Mutations in an antibody Fv designed against UPF0122 protein GXX14_00660

Target, UPF0122 protein GXX14_00660 from Eubacteriales: MENVLKISLLLDFYSQFMTERQYSILDMHYNNDYSLGEIAEYLNISRQGVYDNIKKGKALLNTLEEKLGLAKKYLEQKQKLENILEILNSLNVEKMDAADREKVKHVENEVKSLIDNL

Starting Fv, with heavy chain (HC) and light chain (LC) each numbered sequentially: VH: EVQLVQSGAEVKKPGSSVKVSCKASGYTFYHGAMHWVRQAPGQGLEWIGEINPYAGPAKYNQKFKDRATLTVDKSTSTAYMELSSLRSEDTAVYYCARIWRRYLKGGFDVWGQGTLVTVSS VL: DIQMTQSPSSVSASVGDRVTITCKASQSISNYLAWYQQKPGKSPKLLIYKASNLQSGVPSRFSDSGSGTDFTLTISSLQPEDFATYFCQQALSTPYTFGGGTKVEIK

Modelled complex:
Amino acid sequence: MENVLKISLLLDFYSQFMTERQYSILDMHYNNDYSLGEIAEYLNISRQGVYDNIKKGKALLNTLEEKLGLAKKYLEQKQKLENILEILNSLNVEKMDAADREKVKHVENEVKSLIDNL
Amino acid sequence: EVQLVQSGAEVKKPGSSVKVSCKASGYTFYHGAMHWVRQAPGQGLEWIGEINPYAGPAKYNQKFKDRATLTVDKSTSTAYMELSSLRSEDTAVYYCARIWRRYLKGGFDVWGQGTLVTVSS
Amino acid sequence: DIQMTQSPSSVSASVGDRVTITCKASQSISNYLAWYQQKPGKSPKLLIYKASNLQSGVPSRFSDSGSGTDFTLTISSLQPEDFATYFCQQALSTPYTFGGGTKVEIK
Repeated sequence: MENVLKISLLLDFYSQFMTERQYSILDMHYNNDYSLGEIAEYLNISRQGVYDNIKKGKALLNTLEEKLGLAKKYLEQKQKLENILEILNSLNVEKMDAADREKVKHVENEVKSLIDNL
Repeated sequence: EVQLVQSGAEVKKPGSSVKVSCKASGYTFYHGAMHWVRQAPGQGLEWIGEINPYAGPAKYNQKFKDRATLTVDKSTSTAYMELSSLRSEDTAVYYCARIWRRYLKGGFDVWGQGTLVTVSS
Repeated sequence: DIQMTQSPSSVSASVGDRVTITCKASQSISNYLAWYQQKPGKSPKLLIYKASNLQSGVPSRFSDSGSGTDFTLTISSLQPEDFATYFCQQALSTPYTFGGGTKVEIK
């Protein structure tokens, strides 16, 4: 089974490695839902030119992810931290004293902060 | 440090136009669109539109499409919002704002300080 | 356009109180919801993005629950610095739209 990451996700990580033209065409199509014809009209280039730019931009994003794995690493680390939050939420905090409840809340907050800083 | 610094307050007459600037620093200017949002006194926030700094397709809230013009000057990392045919109901604080990681986050994480535009006779 | 309906329009509360603010979207926005805090004369400040994610530097007493059309911002123990106006925003599609705001006042 083929594991295909969403182009919008890859743009979040790799846009700085793309030309202005490549980024703009992918952003218009994948983030703003412009059709190839609409993009072609706006940029005053052929529909085939838009298609070729999309194909090359997608290939570049996939190559960058294959070599650097930044999106995959983000998703894996986020999943692990979310699993930790789930375990913390399963604790019976009402049976703990107030000091231990405060410690659990503090750890929960630190995990949430880590997720935001990924 | 990411900053958006806007031009100063303006007082305008009905029927005129205003051009508000927003200078960006501390990040790569073309890593996403610049957005414009306004807030009338005592009212909520209203999205005006967005412009990609390098590729240039401005996208507008339909309410403003015929009167708003969004532009950029790449050499100075500055975005501009021009609103024409001003009316008293256009009196508001106008903000520029950006989104970091549109897919993963999608919120406006950095805002300019705001520009008060007052439209009065 | 997606209408965002926010309630209440204002709430008075004491330091230490739990405050809840609701936001309803006219159609599903999945988890594409953001919350902002705005103090008088200041720009909005992002608190929460994509419904459940706390922005860096925001105190943990702020949280969100919900998805789809119904969302709730909770301040678990109100602090003096928390009196402000709060806005929700759908981030699913343009035009981006905001709730009408909730002014939190301290008694």

All structures and changes in binding were predicted computationally, not measured in the lab.

1. The first candidate combined HC H31T, R101Y, Y103I and L104T, and its predicted binding strength was far lower than for the starting design. Originally, HC H31 lay against target Q16 and HC R101 hydrogen-bonded to the target L118 backbone. HC Y103 covered target K6, S8 and L9, while HC L104 sat among target L9, D12, F13 and Y74. The mutant could not be placed reliably, so the loss could not be traced to any one mutation. The starting design remained the current lead.

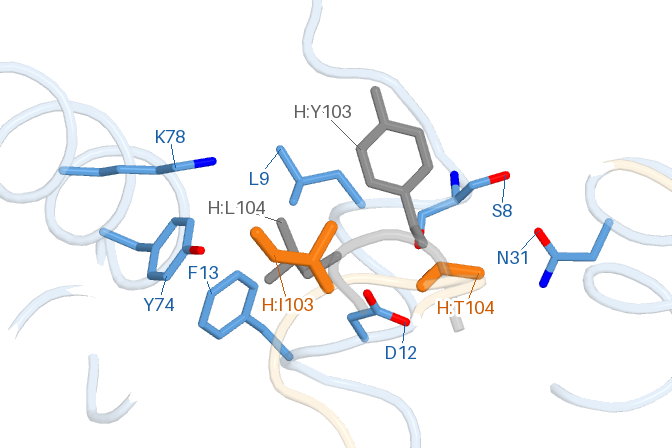
HC L104T and Y103I overlaid on the earlier pose, with old side chains gray, new ones orange and target residues, including L9, D12, F13 and Y74, blue. Throughout, dashed lines are the polar contacts of just the one model drawn; the description keeps to bonds found in a majority of the models.

2. With HC K59D, the Fv was predicted to bind about as well as before. The CDR-H2 lysine had only grazed target N32 and Y34, and the aspartate grazed Y34 alone. Such marginal contact may explain why charge reversal was tolerated. New hydrogen bonds from HC Y30 and H31 to the target backbone brought no evident benefit, and the mutation was not kept.

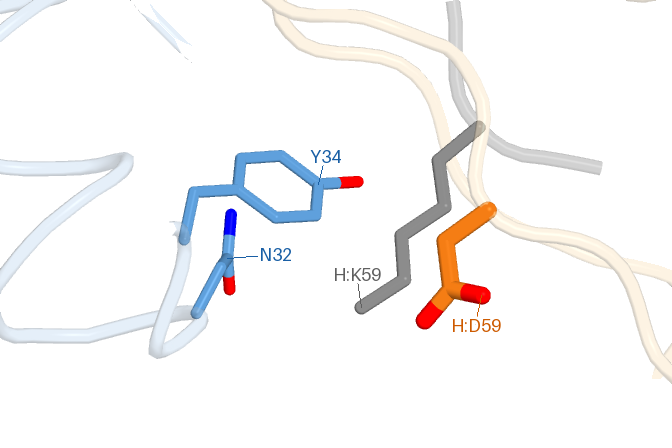
HC K59D beside target N32 and Y34.

3. LC Q55R reinforced the modelled interaction. Both glutamine and arginine at this CDR-L2 position made only slight contact with target D116. A positive charge near that aspartate could be favorable, but no salt bridge appeared. Elsewhere, HC E50 replaced HC R102 as a hydrogen-bond partner of target N32, and HC G56 lost its backbone bond to target Y42. The contacts did not clearly explain the gain. This candidate became the current lead.

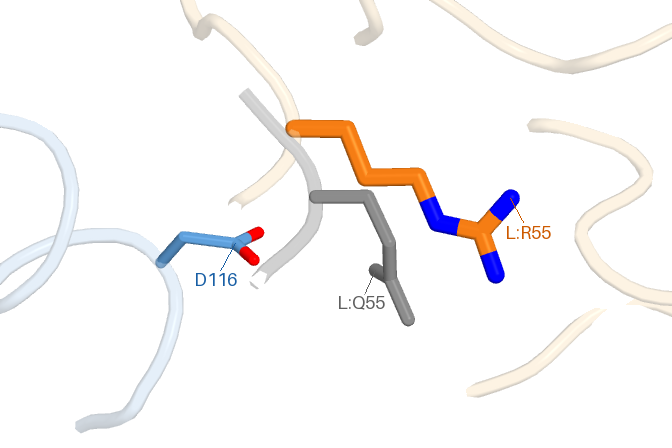
LC Q55R beside target D116.

4. The HC P57V candidate was expected to bind the target better. Proline and valine both rested against target Y34 and Y42, so this CDR-H2 position kept its partners. The branched valine may have fitted the aromatic rings more closely, or removing the proline ring may have let the loop relax. The mutation was carried forward.

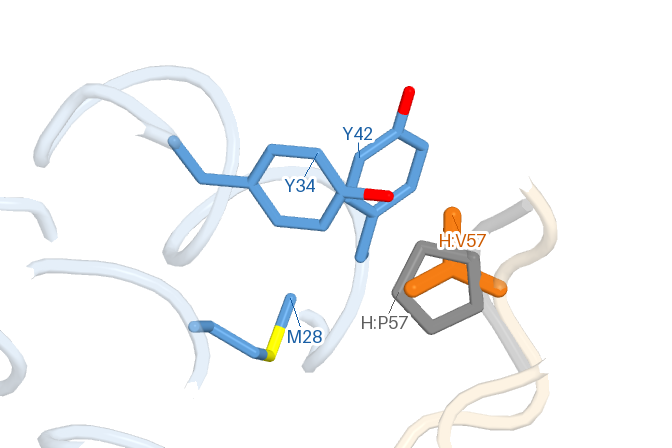
HC P57V with target M28, Y34 and Y42.

5. Computed binding strength for HC A55F was level with the current lead. Alanine had contacted only target M28, whereas phenylalanine extended from CDR-H2 to target R21, S24, I25 and L43 as well. HC V57 also reached target M28, while HC H31 lost its hydrogen bond to the target S15 backbone. This partly hydrophobic helical surface had room for a ring, but the added contact gave no net gain, and alanine was retained.

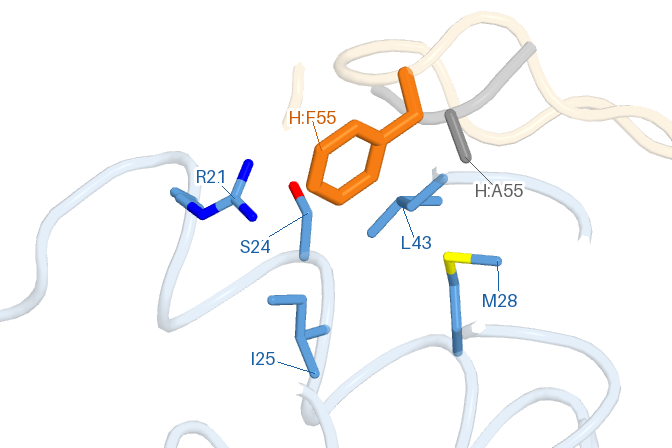
HC A55F with target R21, S24, I25, M28 and L43.

6. As for HC Y30H, E50Y, R102N and L104N together, the Fv ended up binding far worse in the prediction. The pose shifted, and HC H30 lost the tyrosine's contacts with target M18, E20 and Y23. HC N102 no longer bonded to the target N31 backbone. HC N104 hydrogen-bonded to target Y74 but gave up the leucine's packing and its backbone bond to target D12. New bonds from HC Y50 to target D27 and N32 apparently could not compensate. The set was discarded, with the share of each mutation unresolved.

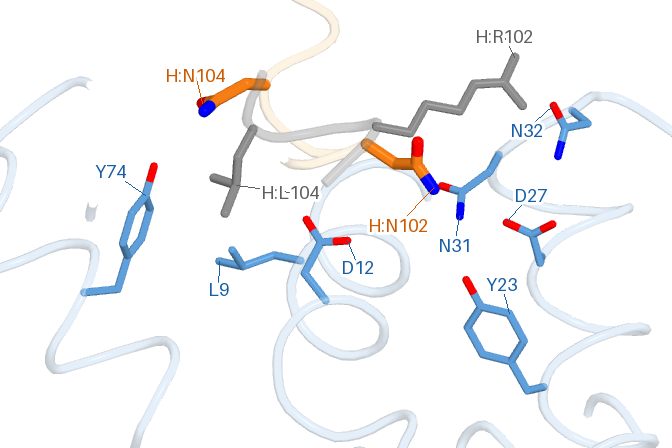
HC R102N and L104N with target residues including L9, D12, N31 and Y74.

7. HC Y103F left the predicted interaction undisturbed. Phenylalanine preserved the packing of this CDR-H3 residue against target K6, S8 and L9, along with its backbone hydrogen bond to target D12. The ring therefore seemed sufficient and the hydroxyl dispensable. The current lead kept tyrosine.

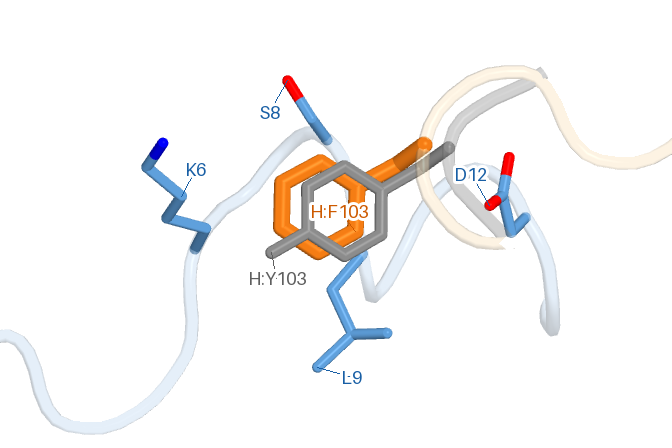
HC Y103F with target K6, S8, L9 and D12.

8. The LC T94S candidate was predicted to bind the target about equally well. Neither residue at this CDR-L3 position made persistent contact with the target, consistent with the loss of a methyl group mattering little. The mutation was not adopted.

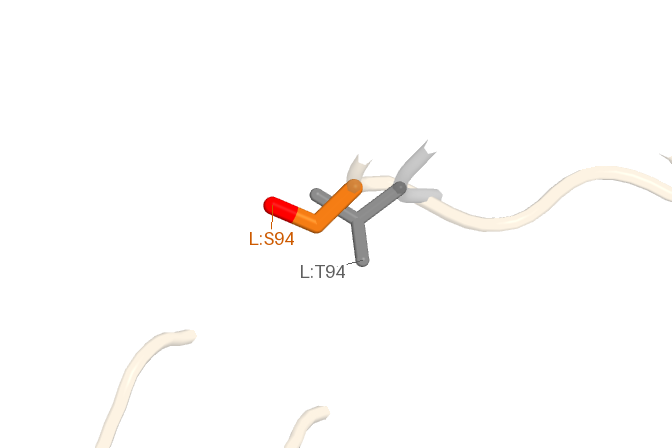
LC T94S, with no target residue near enough to be drawn.

9. Predicted binding strength for HC Y54G and K59P with LC Y49E and S56D was far lower than for the current lead. In the lead, HC Y54 lay across target E20, R21, S24 and L43, and HC K59 engaged target N32 and Y34. LC Y49 and S56 both hydrogen-bonded to target D116. No dependable pose emerged for the mutant, which was dropped. Removing the HC Y54 ring, constraining CDR-H2 with proline and placing carboxylates beside target D116 were all plausible causes.

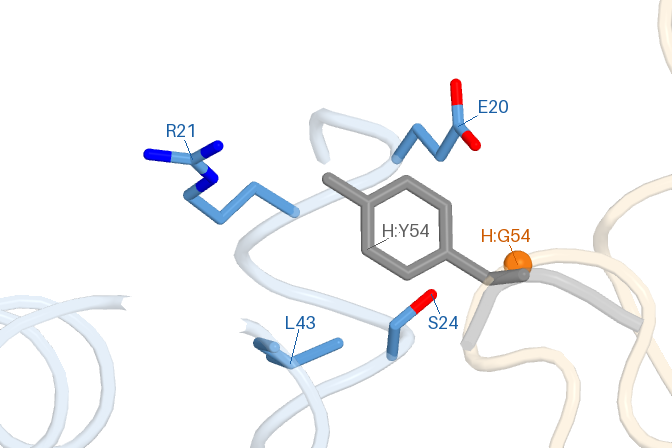
HC Y54G with target E20, R21, S24 and L43.

10. With HC H31I, M34I and Y103R plus LC R55Q, the Fv was computed to bind far worse. In a shifted pose, HC R103 merely brushed target D12 and Y74, without the tyrosine's packing or backbone bond, and HC R102 lost its hold on target N31. HC I31 kept target Y23 but not S15 or Q16, while HC I34 and LC Q55 made no lasting contact. A flexible, charged arginine may have been a poor substitute for the ring, although it was not tested alone. None of these mutations was kept.

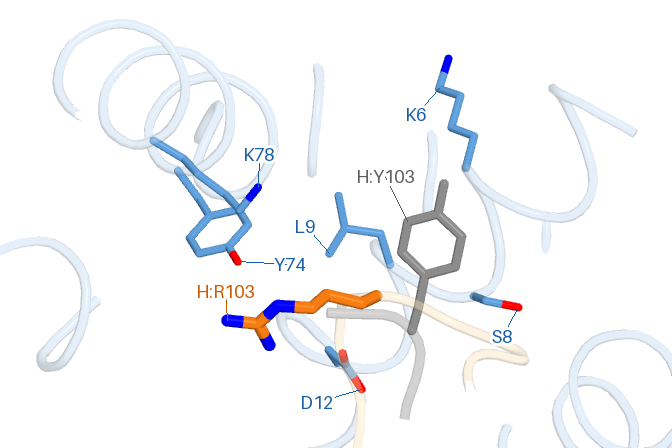
HC Y103R with target K6, S8, L9, D12, Y74 and K78.

11. Together, HC H31I and L104I reinforced the predicted interaction. In CDR-H1, HC I31 lost the histidine's bond to the target S15 backbone but still contacted target S15, Q16 and Y23, and neighboring HC G32 gained a backbone hydrogen bond to target Y23. HC I104 retained the leucine's contacts with target L9, D12, F13 and Y74, including the backbone bond. Either isoleucine could have improved the fit, and both entered the current lead. The result also suggested that HC H31I alone had not caused the loss in candidate 10.

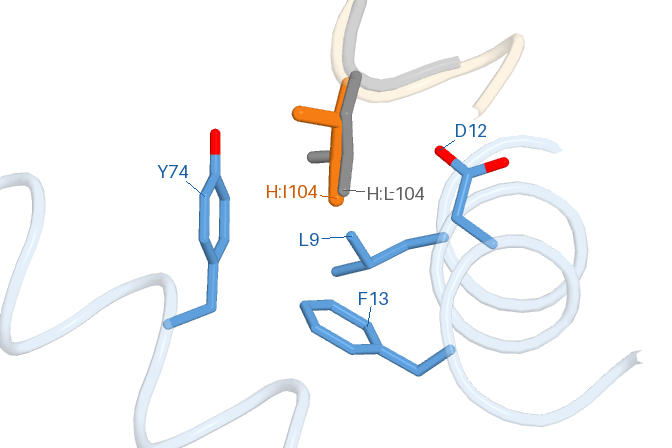
HC L104I with target L9, D12, F13 and Y74.

12. The candidate pairing HC A55F with LC Y32F was expected to bind the target worse. HC F55 again spread from target M28 to R21, S24, I25 and L43, while LC position 32, in CDR-L1, had no stable target contact before or after. The pose moved: HC R102 gained a salt bridge to target D12, but HC I31 left target S15 and Q16, and HC Y54 lost a hydrogen bond to target R21. Accommodating the larger ring may have cost contacts nearby. The current lead was unchanged.

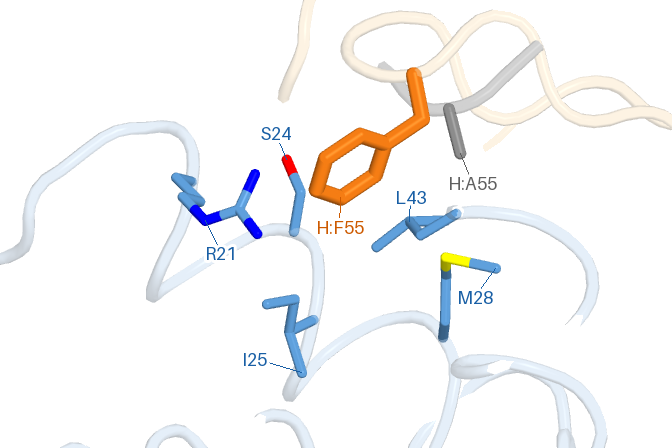
HC A55F among target R21, S24, I25, M28 and L43.

13. Modelled binding strength for HC Y30K and E50N with LC L54E and S56Y was far below that of the current lead. LC E54 formed a salt bridge with target K112, which the leucine had packed against, and HC N50 bonded to target N32. LC Y56 traded the serine's side-chain hydrogen bonds to target S113, D116 and N117 for broader packing. The pose shifted, and HC positions 30 to 32 all lost contact with target Y23. That release of CDR-H1 may have outweighed the new polar contacts, and the set was rejected.

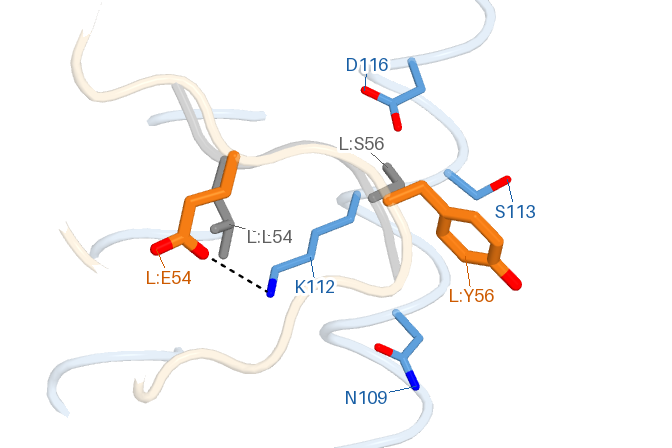
LC S56Y and L54E with target N109, K112, S113 and D116, the earlier binder overlaid on the new pose.

14. As for LC Y96W, predicted binding ended up about the same as before. Neither aromatic residue at this CDR-L3 position engaged the target consistently, which probably explained the tolerance for a larger ring. HC V57 picked up contact with target Y34, but the mutation was not retained.

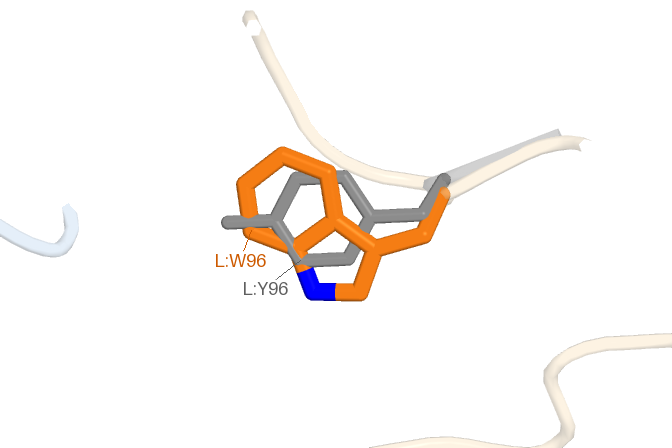
LC Y96W, with no target residue close enough to be shown.

15. HC A55F combined with LC Y32F, R55Q and T94S reinforced the computed interaction, and the candidate became the current lead. HC F55 again covered target R21, S24, I25, M28 and L43. HC V57 gained packing with target M28 and Y34, and HC E50 with target N32, although HC I31 and Y54 lost some contacts. LC Q55, like the arginine, only skimmed target D116, and the other LC sites made no steady contact. Relative to candidate 12, only LC R55Q and T94S were added, and their own contacts did not explain the opposite outcome. The benefit appeared to depend on the combination.

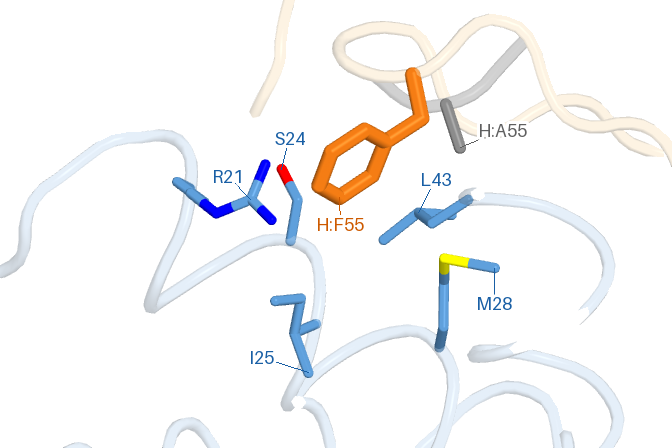
HC A55F beside target R21, S24, I25, M28 and L43.

16. The HC V57A candidate was predicted to bind the target about equally well. Alanine maintained the valine's contacts with target M28, Y34 and Y42. Branching thus seemed unnecessary in this background, hinting that the gain in candidate 4 owed more to removing proline than to the shape of valine. Valine was retained.

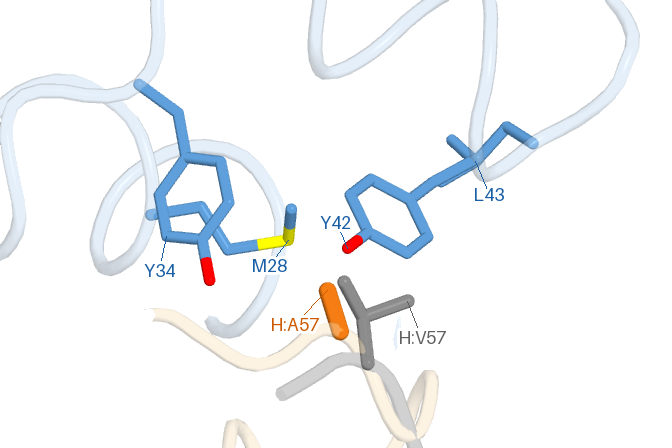
HC V57A with target M28, Y34, Y42 and L43.

17. Predicted binding strength for HC I104T was level with the current lead. Threonine lost contact with target L9 and F13 but stayed against target D12 and Y74, kept the backbone bond to D12 and added a side-chain bond to it. HC K105 also gained a bond to the target D116 backbone. Polar contacts may have offset the lost hydrophobic packing, which made threonine here an unlikely sole cause of the loss in candidate 1. Isoleucine was kept.

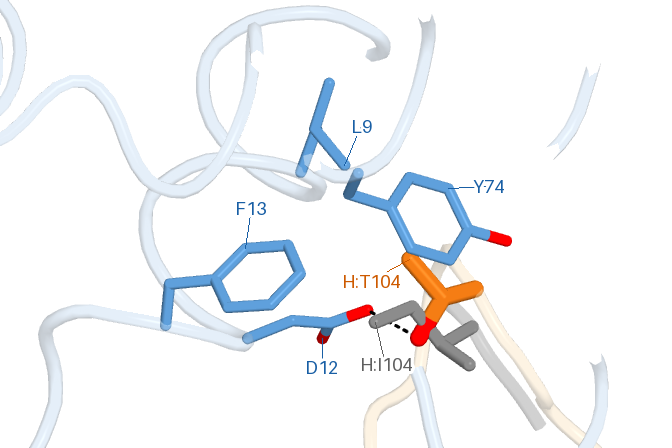
HC I104T with target L9, D12, F13 and Y74.

Candidate 15 was the best design overall, with a confidently modelled interface and far better predicted binding than the start. It carried HC H31I, A55F, P57V and L104I with LC Y32F and T94S, while LC position 55 had returned to glutamine.

Final Fv: VH: EVQLVQSGAEVKKPGSSVKVSCKASGYTFYIGAMHWVRQAPGQGLEWIGEINPYFGVAKYNQKFKDRATLTVDKSTSTAYMELSSLRSEDTAVYYCARIWRRYIKGGFDVWGQGTLVTVSS VL: DIQMTQSPSSVSASVGDRVTITCKASQSISNFLAWYQQKPGKSPKLLIYKASNLQSGVPSRFSDSGSGTDFTLTISSLQPEDFATYFCQQALSSPYTFGGGTKVEIK

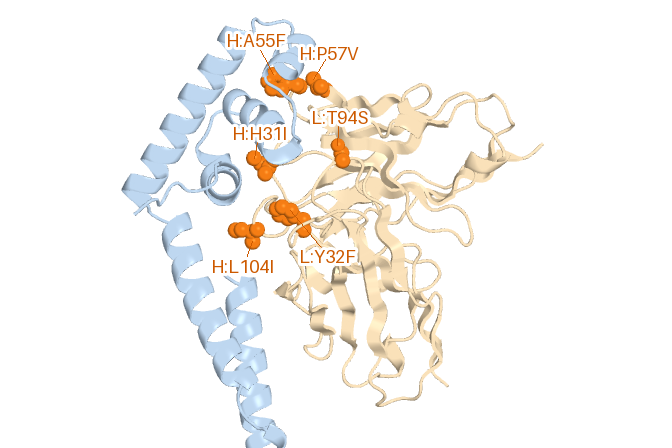
The final complex, with the target pale blue, the binder pale orange and side chains that differ from the start as orange spheres.

Overall, the predictions favored a CDR-H3 whose backbone at HC 102 to 104 hydrogen-bonded to target D12, with HC R101 and R102 reaching the target backbone at L118 and N31. HC 103 suited an aromatic ring, either tyrosine or phenylalanine. HC 104 suited leucine or isoleucine against target L9, F13 and Y74, or a threonine that bonded to target D12. In CDR-H1, the favored arrangement held HC Y30, I31 and G32 against target Y23. In CDR-H2, it placed HC Y54 over target E20, R21 and S24, and a small nonpolar residue, valine or alanine, at HC 57. Phenylalanine fitted at HC 55 but accompanied a gain in only one combination. LC Y49 and S56 supplied neutral hydrogen-bond donors to target D116.

The predictions disfavored changing several of these anchors at once. Every large loss included replacement of an interface tyrosine at HC 30, 54 or 103, though always alongside other mutations, and acidic residues beside target D116 were suspect with the same caveat. Added contacts did not reliably improve predicted binding, and every candidate that settled into a shifted pose fared worse.